# Side-chain swaps in a minibinder against a DUF2087 domain-containing protein

The target is a DUF2087 domain-containing protein from Pseudolysinimonas.

Target sequence: MPVPDESVRRFLVRGEDTIDRYPRRQTDRRMLLQWIADRTFPPGEPALTESEVNGRLYRYSEDVAVLRRYLVDAGMLDRSSDGTAYRRILISVVE

Starting binder: PPTPEEELRGLAPAERLAWRMMDADEVVDGPDYVPAKHFERYMRMAAEIVDRLEALRAKGEAQ

Computed backbone of the complex, before any changes:
Amino acid sequence: MPVPDESVRRFLVRGEDTIDRYPRRQTDRRMLLQWIADRTFPPGEPALTESEVNGRLYRYSEDVAVLRRYLVDAGMLDRSSDGTAYRRILISVVE
Amino acid sequence: PPTPEEELRGLAPAERLAWRMMDADEVVDGPDYVPAKHFERYMRMAAEIVDRLEALRAKGEAQ
């Protein structure tokens, strides 16, 4: 179920996709990360290089390495053991 | 509702450390938000620390 834009707008710079602030509540932060992952890394794409992931993330943050790490740590992206490949994980699917 | 400690316990190690450091420095601008540049700075520091400690821990297992 996609996260609506209005659900995360208060965390973004007005009129931009750039993150202005992170919510202290974990569930709101995961919602923000989910929103980014859904629109940036649709499932079913071939694995991406780190550079390709970074290139897609610059619109959200000046520190793309941190955001990329955060998406991996939150379980939205999977990083191969040698670090050469990233792919989208669907965490929001509940069985 | 979960306590602050219980909520931190569910986070990945780098994020958990970042929040502990931000709380200790009283960086949080209000109860609901942290400016992105502050959060990203603490996350970067926390990630580097966690990665280094895990690398040292792996080597220490072989001592």
């Amino acid at each position: 179920m996609p996260v609506p834009d209005e659900s995360v707008r208060r965390f973004l710079v007005r009129g931009e996709d750039t993150i202005d602030r992170y919510p202290r509540r974990q569930t709101d932060r995961r919602m923000l990360l989910q929103w980014i992952a859904d629109r940036t890394f649709p499932p079913g794409e071939p694995a991406l290089t780190e550079s390709e992931v970074n290139g897609r993330l610059y619109r959200y943050s000046e520190d793309v390495a941190v955001l990329r790490r955060y998406l991996v740590d939150a379980g939205m992206l999977d990083r191969s053991s040698d670090g050469t490949a990233y792919r989208r994980i669907l965490i929001s699917v509940v069985e | 509702p979960p306590t602050p400690e219980e909520e931190l316990r569910g986070l990945a190690p780098a994020e958990r450390l970042a929040w502990r450091m931000m709380d200790a420095d009283e960086v949080v601008d209000g109860p609901d938000y942290v400016p992105a540049k502050h959060f990203e700075r603490y996350m970067r520091m926390a990630a580097e620390i966690v990665d280094r400690l895990e690398a040292l821990r792996a080597k220490g297992e072989a001592q």

All structures and changes in binding described here are computed, and none has been checked by experiment.

Step 1. Grafting A12Y+K37R onto the starting binder, which is the reference until a better design replaces it, leaves its predicted grip about the same. In a binder loop, Y12 rests against target D73 as alanine does. On helix 3, R37 turns a marginal contact with target E62 into a salt bridge, while binder E7 loses a hydrogen bond to the backbone of target Q26. The changes may offset each other or may each matter little, and neither swap is kept.

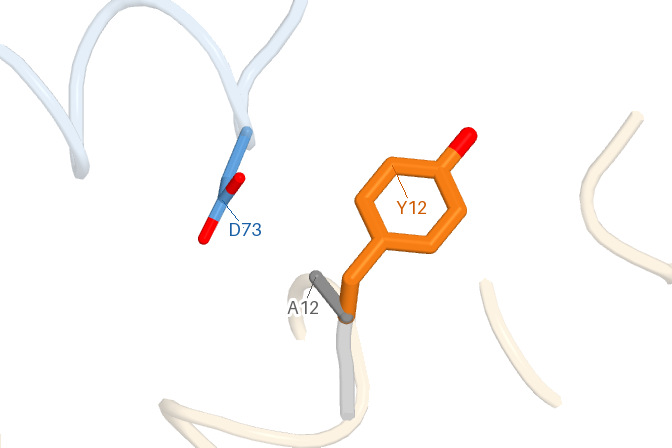
A12Y beside target D73, with the old side chain in gray, the new one in orange and the target in blue. Throughout, dashed lines are the polar contacts of just the one model drawn; the text goes by what most predictions agree on, which may be fewer bonds.

Step 2. Per the model, L11I probably leaves recognition of the target intact. Leucine and isoleucine are hydrophobic residues of equal size, and from this loop position both lie against target Q26. The reference keeps L11.

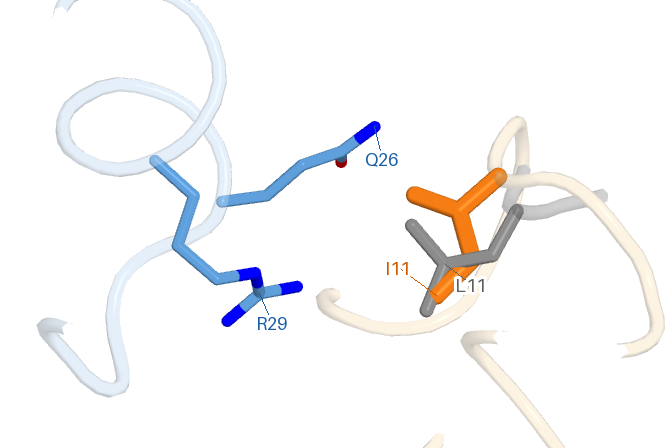
L11I with target Q26 and R29.

Step 3. Given M43F, the model expects improved binding. Methionine on helix 3 contacts target V66 and Y70, and phenylalanine keeps both while also reaching target R69. A broad, rigid ring plausibly covers this helical surface, including the nonpolar stem of the arginine, better than a flexible chain does. This design becomes the reference.

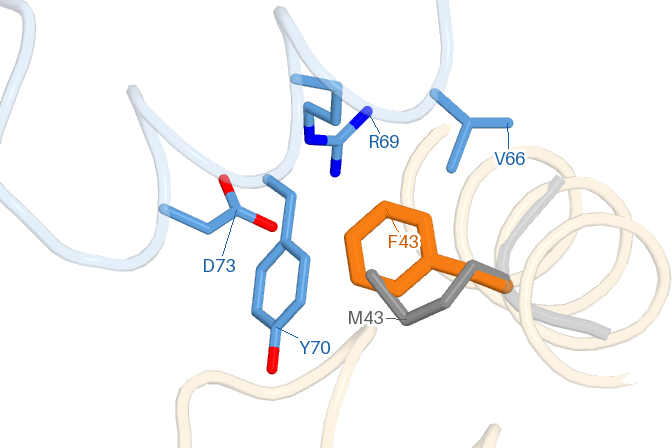
M43F with target V66, R69, Y70 and D73.

Step 4. With W19Y, predicted binding gets worse. Tryptophan on helix 2 lies against target R24 and R29. Tyrosine stays against R29 and hydrogen-bonds to it and to the backbone of target P23, but gives up R24. Binder E7 also loses its bond to the target Q26 backbone, and binder A12 leaves target D73. The larger ring's contact with two arginines seems worth more than the new hydrogen bonds, and W19 stays.

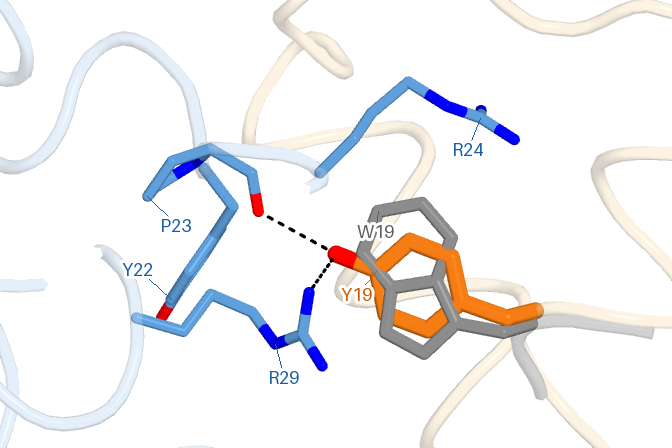
W19Y with target Y22, P23, R24 and R29.

Step 5. If L11S is made in this binder, computed binding stays about level. The short, polar serine only grazes target Q26 and R29, so the leucine's packing against Q26 appears to contribute little. The reference is unchanged.

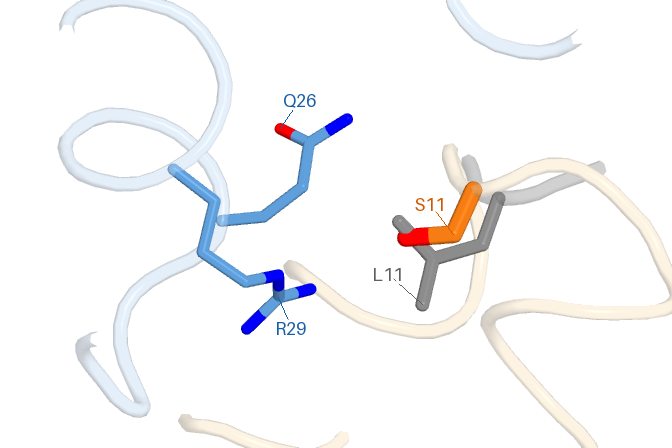
L11S with target Q26 and R29.

Step 6. Applied to this binder, A14M+F39Y+A47G is predicted to be strongly detrimental. On helix 2, M14 makes fuller contact with target R69 and D73 than alanine does. On helix 3, Y39 keeps the packing against target Y22 and Y70 and adds a hydrogen bond to Y70, while position 47 still only skims R69. However, binder A12, E40 and F43 lose their packing against target D73, D63 and R69, respectively. Glycine may destabilize the helix, or the added bulk may shift the fit, but no single swap can be blamed. All are dropped.

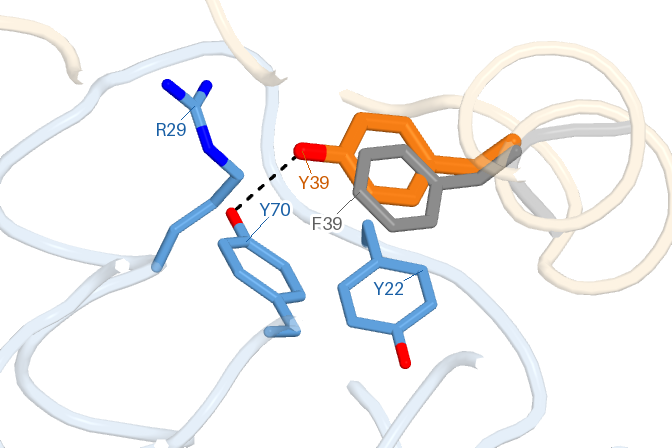
F39Y with target Y22, R29 and Y70.

Step 7. Grafting V34E onto the reference greatly loosens its predicted grip. V34 sits in the binder's strand and pairs, backbone to backbone, with target Y22. The variant cannot be placed reliably on the target, so its contacts are unknown. One plausible cause is that glutamate, which is charged and favors strands less than valine does, disrupts the pairing. V34 is retained.

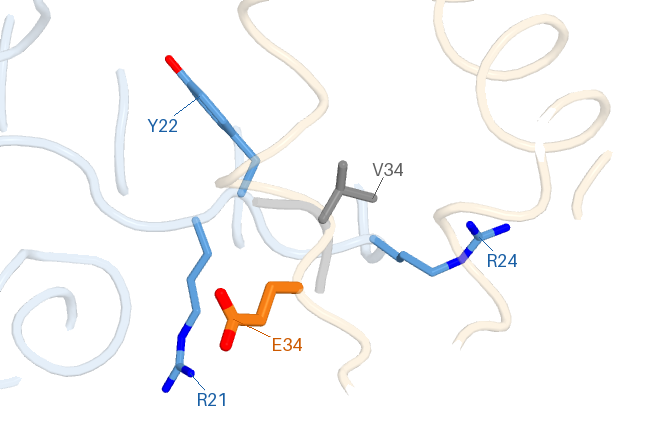
V34E laid onto the reference pose, with target R21, Y22 and R24.

Step 8. Per the model, A36E probably impairs recognition severely. Alanine at the start of helix 3 nestles against target I19, D20 and Y22 and shares a backbone hydrogen bond with D20. No dependable bound structure emerges for the variant. A longer, acidic side chain may crowd this site and be repelled by D20. The swap is discarded.

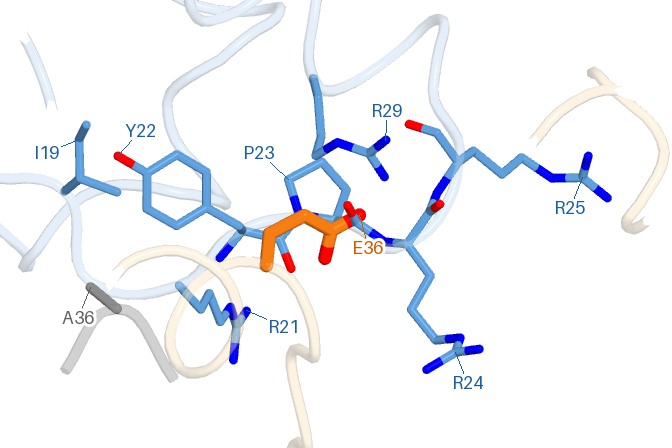
A36E laid onto the reference pose, with target residues including I19, R21 and Y22.

Step 9. Given E7G+E15K+D32E, the model expects sharply diminished binding. G7 loses the hydrogen bonds from helix 1 to target Q26. On helix 2, K15 still touches target Y70 and gains contact with target D73, but forfeits the salt bridge to target R29 and the hydrogen bond to Y70. Loop residue 32 keeps its backbone bond to target R24, while binder L11 and A12 lose their packing. Reversing the charge beside R29 is a likely cost, though it is not isolated here. The reference stands.

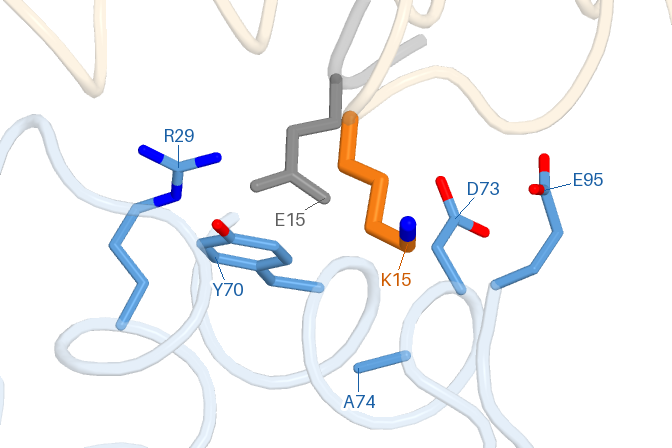
E15K with target residues including R29, Y70 and D73.

Step 10. With V28R+E40H+K59E, predicted binding gets better. On helix 3, E40 hydrogen-bonds to target S61 but holds a negative charge close to target D63. H40 removes that repulsion, keeps the packing against target D63 and V66, adds packing against target Y22 and hydrogen-bonds to Y22, S61 and D63. Binder loop residue R28 brings a like charge near target R24, and position 59 has no stable contact before or after. Histidine is therefore the likeliest contributor, although it is not tested alone. All three swaps enter the reference.

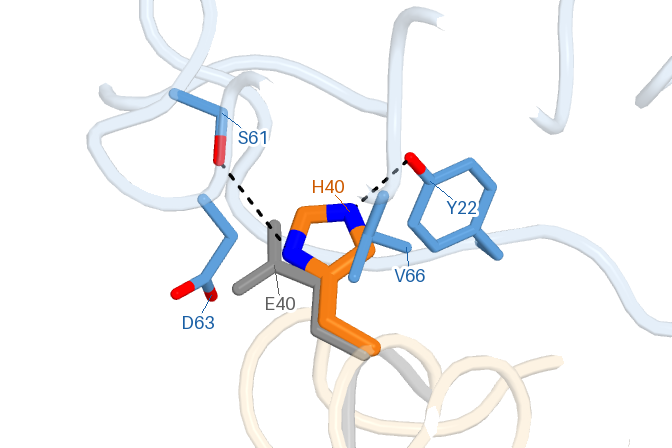
E40H with target Y22, S61, D63 and V66.

Step 11. If R9E+P35S is made, computed binding goes up. Loop position 9, previously without a lasting contact, now hydrogen-bonds through its backbone to target Q26. In the strand, S35 only brushes target D20 and R21, as proline does, and binder Y33 loses contact with target F11 and P23. These contacts explain the gain only in part, though an acidic residue may also suit this arginine-rich face. Both swaps are carried forward.

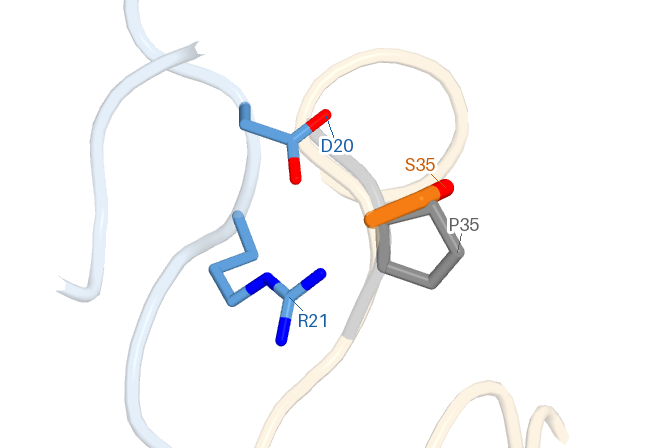
P35S with target D20 and R21.

Step 12. Applied to the reference, P1Q+A12S+W19Y is predicted to be highly detrimental. The binder's N-terminal residue loses a faint contact with target R25, and S12 keeps alanine's contact with target D73. Y19 again hydrogen-bonds to target R29 while losing target R24, and binder E7 lets go of target R25 and Q26. This echoes step 4, although the larger drop cannot be assigned to W19Y alone. None is kept.

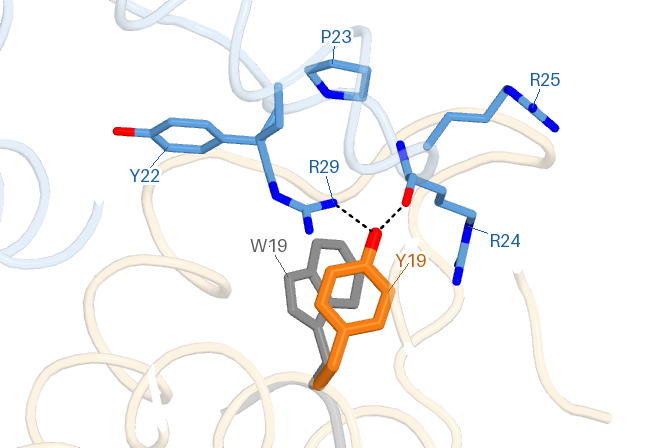
W19Y with target Y22, P23, R24, R25 and R29.

Step 13. Grafting Y33G+A36H onto the reference loosens its modelled grip. Glycine removes the strand's packing against target R21, which now forms a salt bridge with binder D32. H36 keeps contact with target I19 and the backbone bond to target D20, and gains a hydrogen bond to target S61, but no longer packs against target D20 or Y22. A more flexible strand or a poorer fit at position 36 could be responsible, and the pair is set aside.

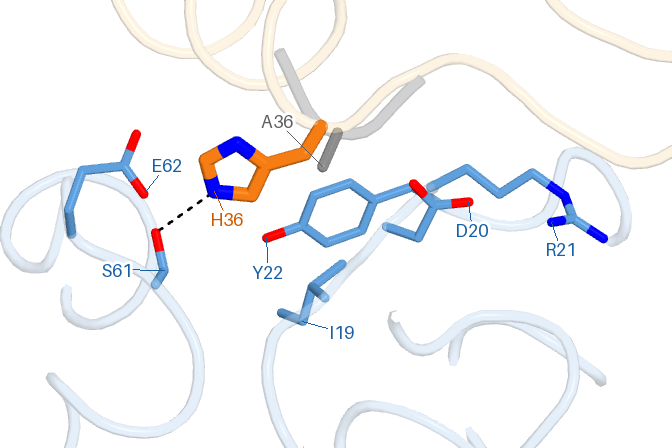
A36H with target residues including I19, D20, Y22 and S61.

Step 14. Given E7Q+P31V+F43W, the model expects much weaker binding. Q7 loses glutamate's packing against target R25 and its hydrogen bonds to target Q26, and binder E9 loses its bond to Q26 too. Loop position 31 remains at the fringe of target R24. W43 keeps all of phenylalanine's partners and extends to target D73. The cost may come from the released contacts around Q26 or from an oversized ring. The reference is retained.

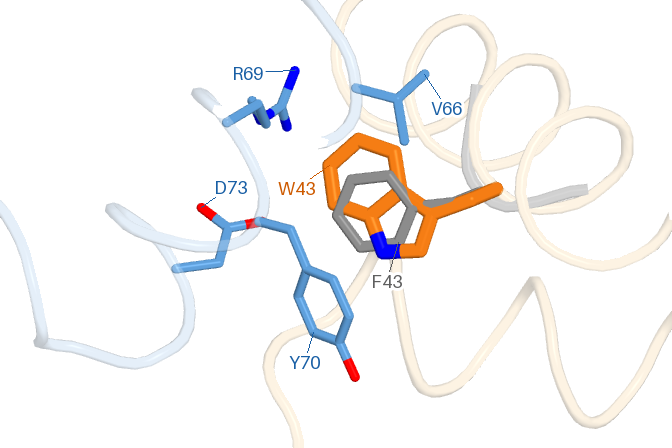
F43W with target V66, R69, Y70 and D73.

Step 15. With R44Y, predicted binding stays roughly where it was. Tyrosine on helix 3 preserves the contact with target V66 but cannot form arginine's salt bridge to target D63. That bridge seems replaceable, perhaps because water competes for the charges or the ring compensates. R44 remains in the reference.

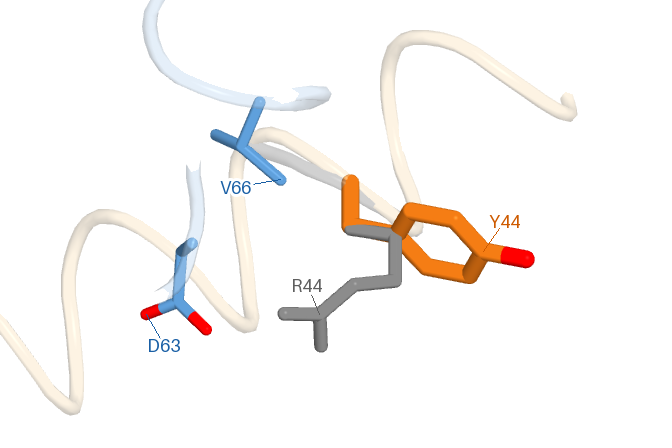
R44Y with target D63 and V66.

Step 16. If L11Y is made, computed binding goes down. Tyrosine loses the loop's contact with target Q26 and finds no stable partner. Binder E7 detaches from target R25 and Q26, although binder W19 gains contact with target P23. Since isoleucine and serine are tolerated at position 11, the likelier problem is that a bulky ring disturbs the neighboring contacts. The swap is not adopted.

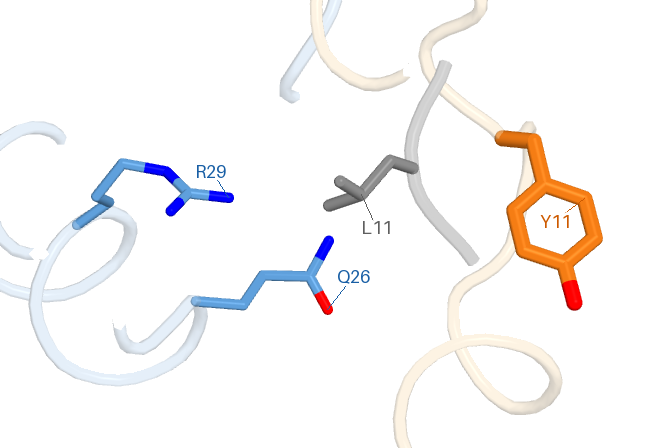
L11Y with target Q26 and R29.

Step 17. Applied to this binder, F39V+F43D is predicted to be very damaging to binding. On helix 3, the smaller V39 still touches target Y22 and Y70. D43 stays against target V66 and Y70, adding a salt bridge to target R69 and a hydrogen bond to Y70. Nearby, binder W19 gains contacts with both tyrosines, but binder H40 loses Y22, and binder E15 loses its bond to Y70 and nears the like-charged target D73. The new polar contacts apparently cannot replace two aromatic rings on this largely nonpolar patch. Both phenylalanines stay.

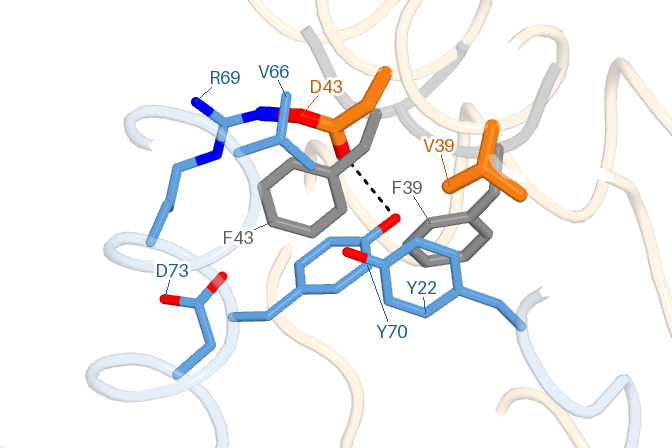
F39V+F43D with target Y22, V66, R69, Y70 and D73.

Step 18. Grafting E7A+L8R+Y33F onto the reference greatly weakens its predicted grip. In the reference, binder E7 engages target R25 and Q26, binder L8 lightly touches Q26, and binder Y33 lies against target R21. The variant's placement is too uncertain for contacts to explain the result. Removing an acid and adding an arginine on helix 1 may be unfavorable near these basic target residues. The swaps are dropped.

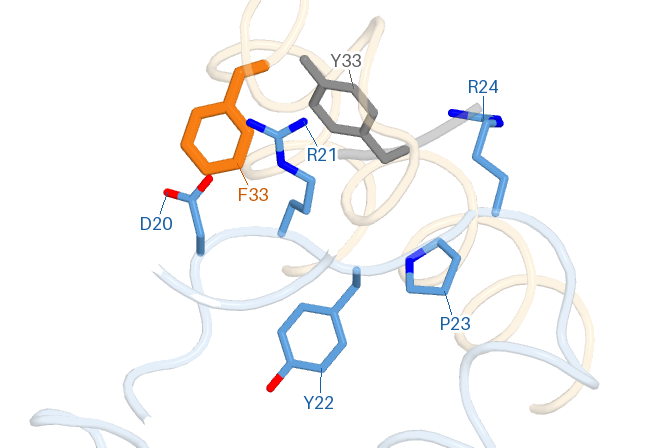
Y33F laid onto the reference pose, with target D20, R21, Y22, P23 and R24.

The best design is the reference established in step 11, which carries R9E+V28R+P35S+E40H+M43F+K59E. It is predicted to bind far better than the starting binder, and its interface is modelled with confidence.

Final binder: PPTPEEELEGLAPAERLAWRMMDADEVRDGPDYVSAKHFHRYFRMAAEIVDRLEALRAEGEAQ

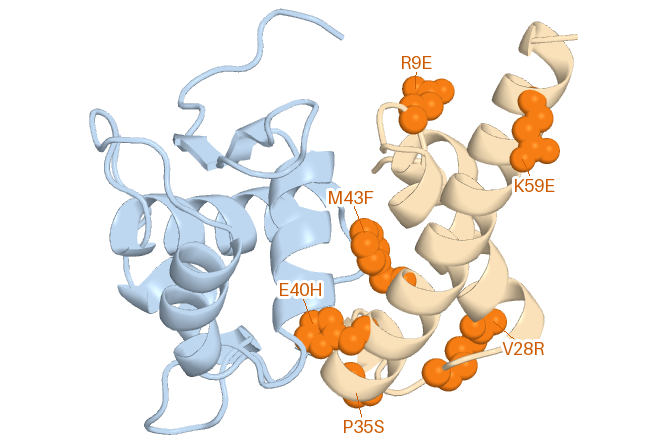
The final complex, with the target in pale blue, the binder in pale orange and the side chains that differ from the start as orange spheres.

The predictions favor a binder that covers target Y22, V66, R69 and Y70 with aromatic rings, here F39 and F43. Phenylalanine at 43 is the only gain traced to a single swap, while designs with tryptophan or aspartate there, or tyrosine or valine at 39, fare much worse alongside other changes. Next to target D63, histidine appears preferable to an acid at binder position 40. Target R24 and R29 are best met by the large ring of binder W19, flanked by the acids E15 and D23, and binder D51 pairs with target R69.

The predictions also favor preserving the backbone bonds from binder D32, V34 and A36 to target R24, Y22 and D20, with a strand-forming valine at 34 and a small side chain at 36. Binder E7 and E9 hold target Q26, and every design that replaces E7 is predicted to bind far worse, though each carries other swaps. Binder position 11 accepts isoleucine or serine, and position 44 accepts tyrosine. The clearest things to avoid are glutamate at 34 or 36 and tyrosine at 11 or 19, along with swaps that add a polar contact at the expense of aromatic packing.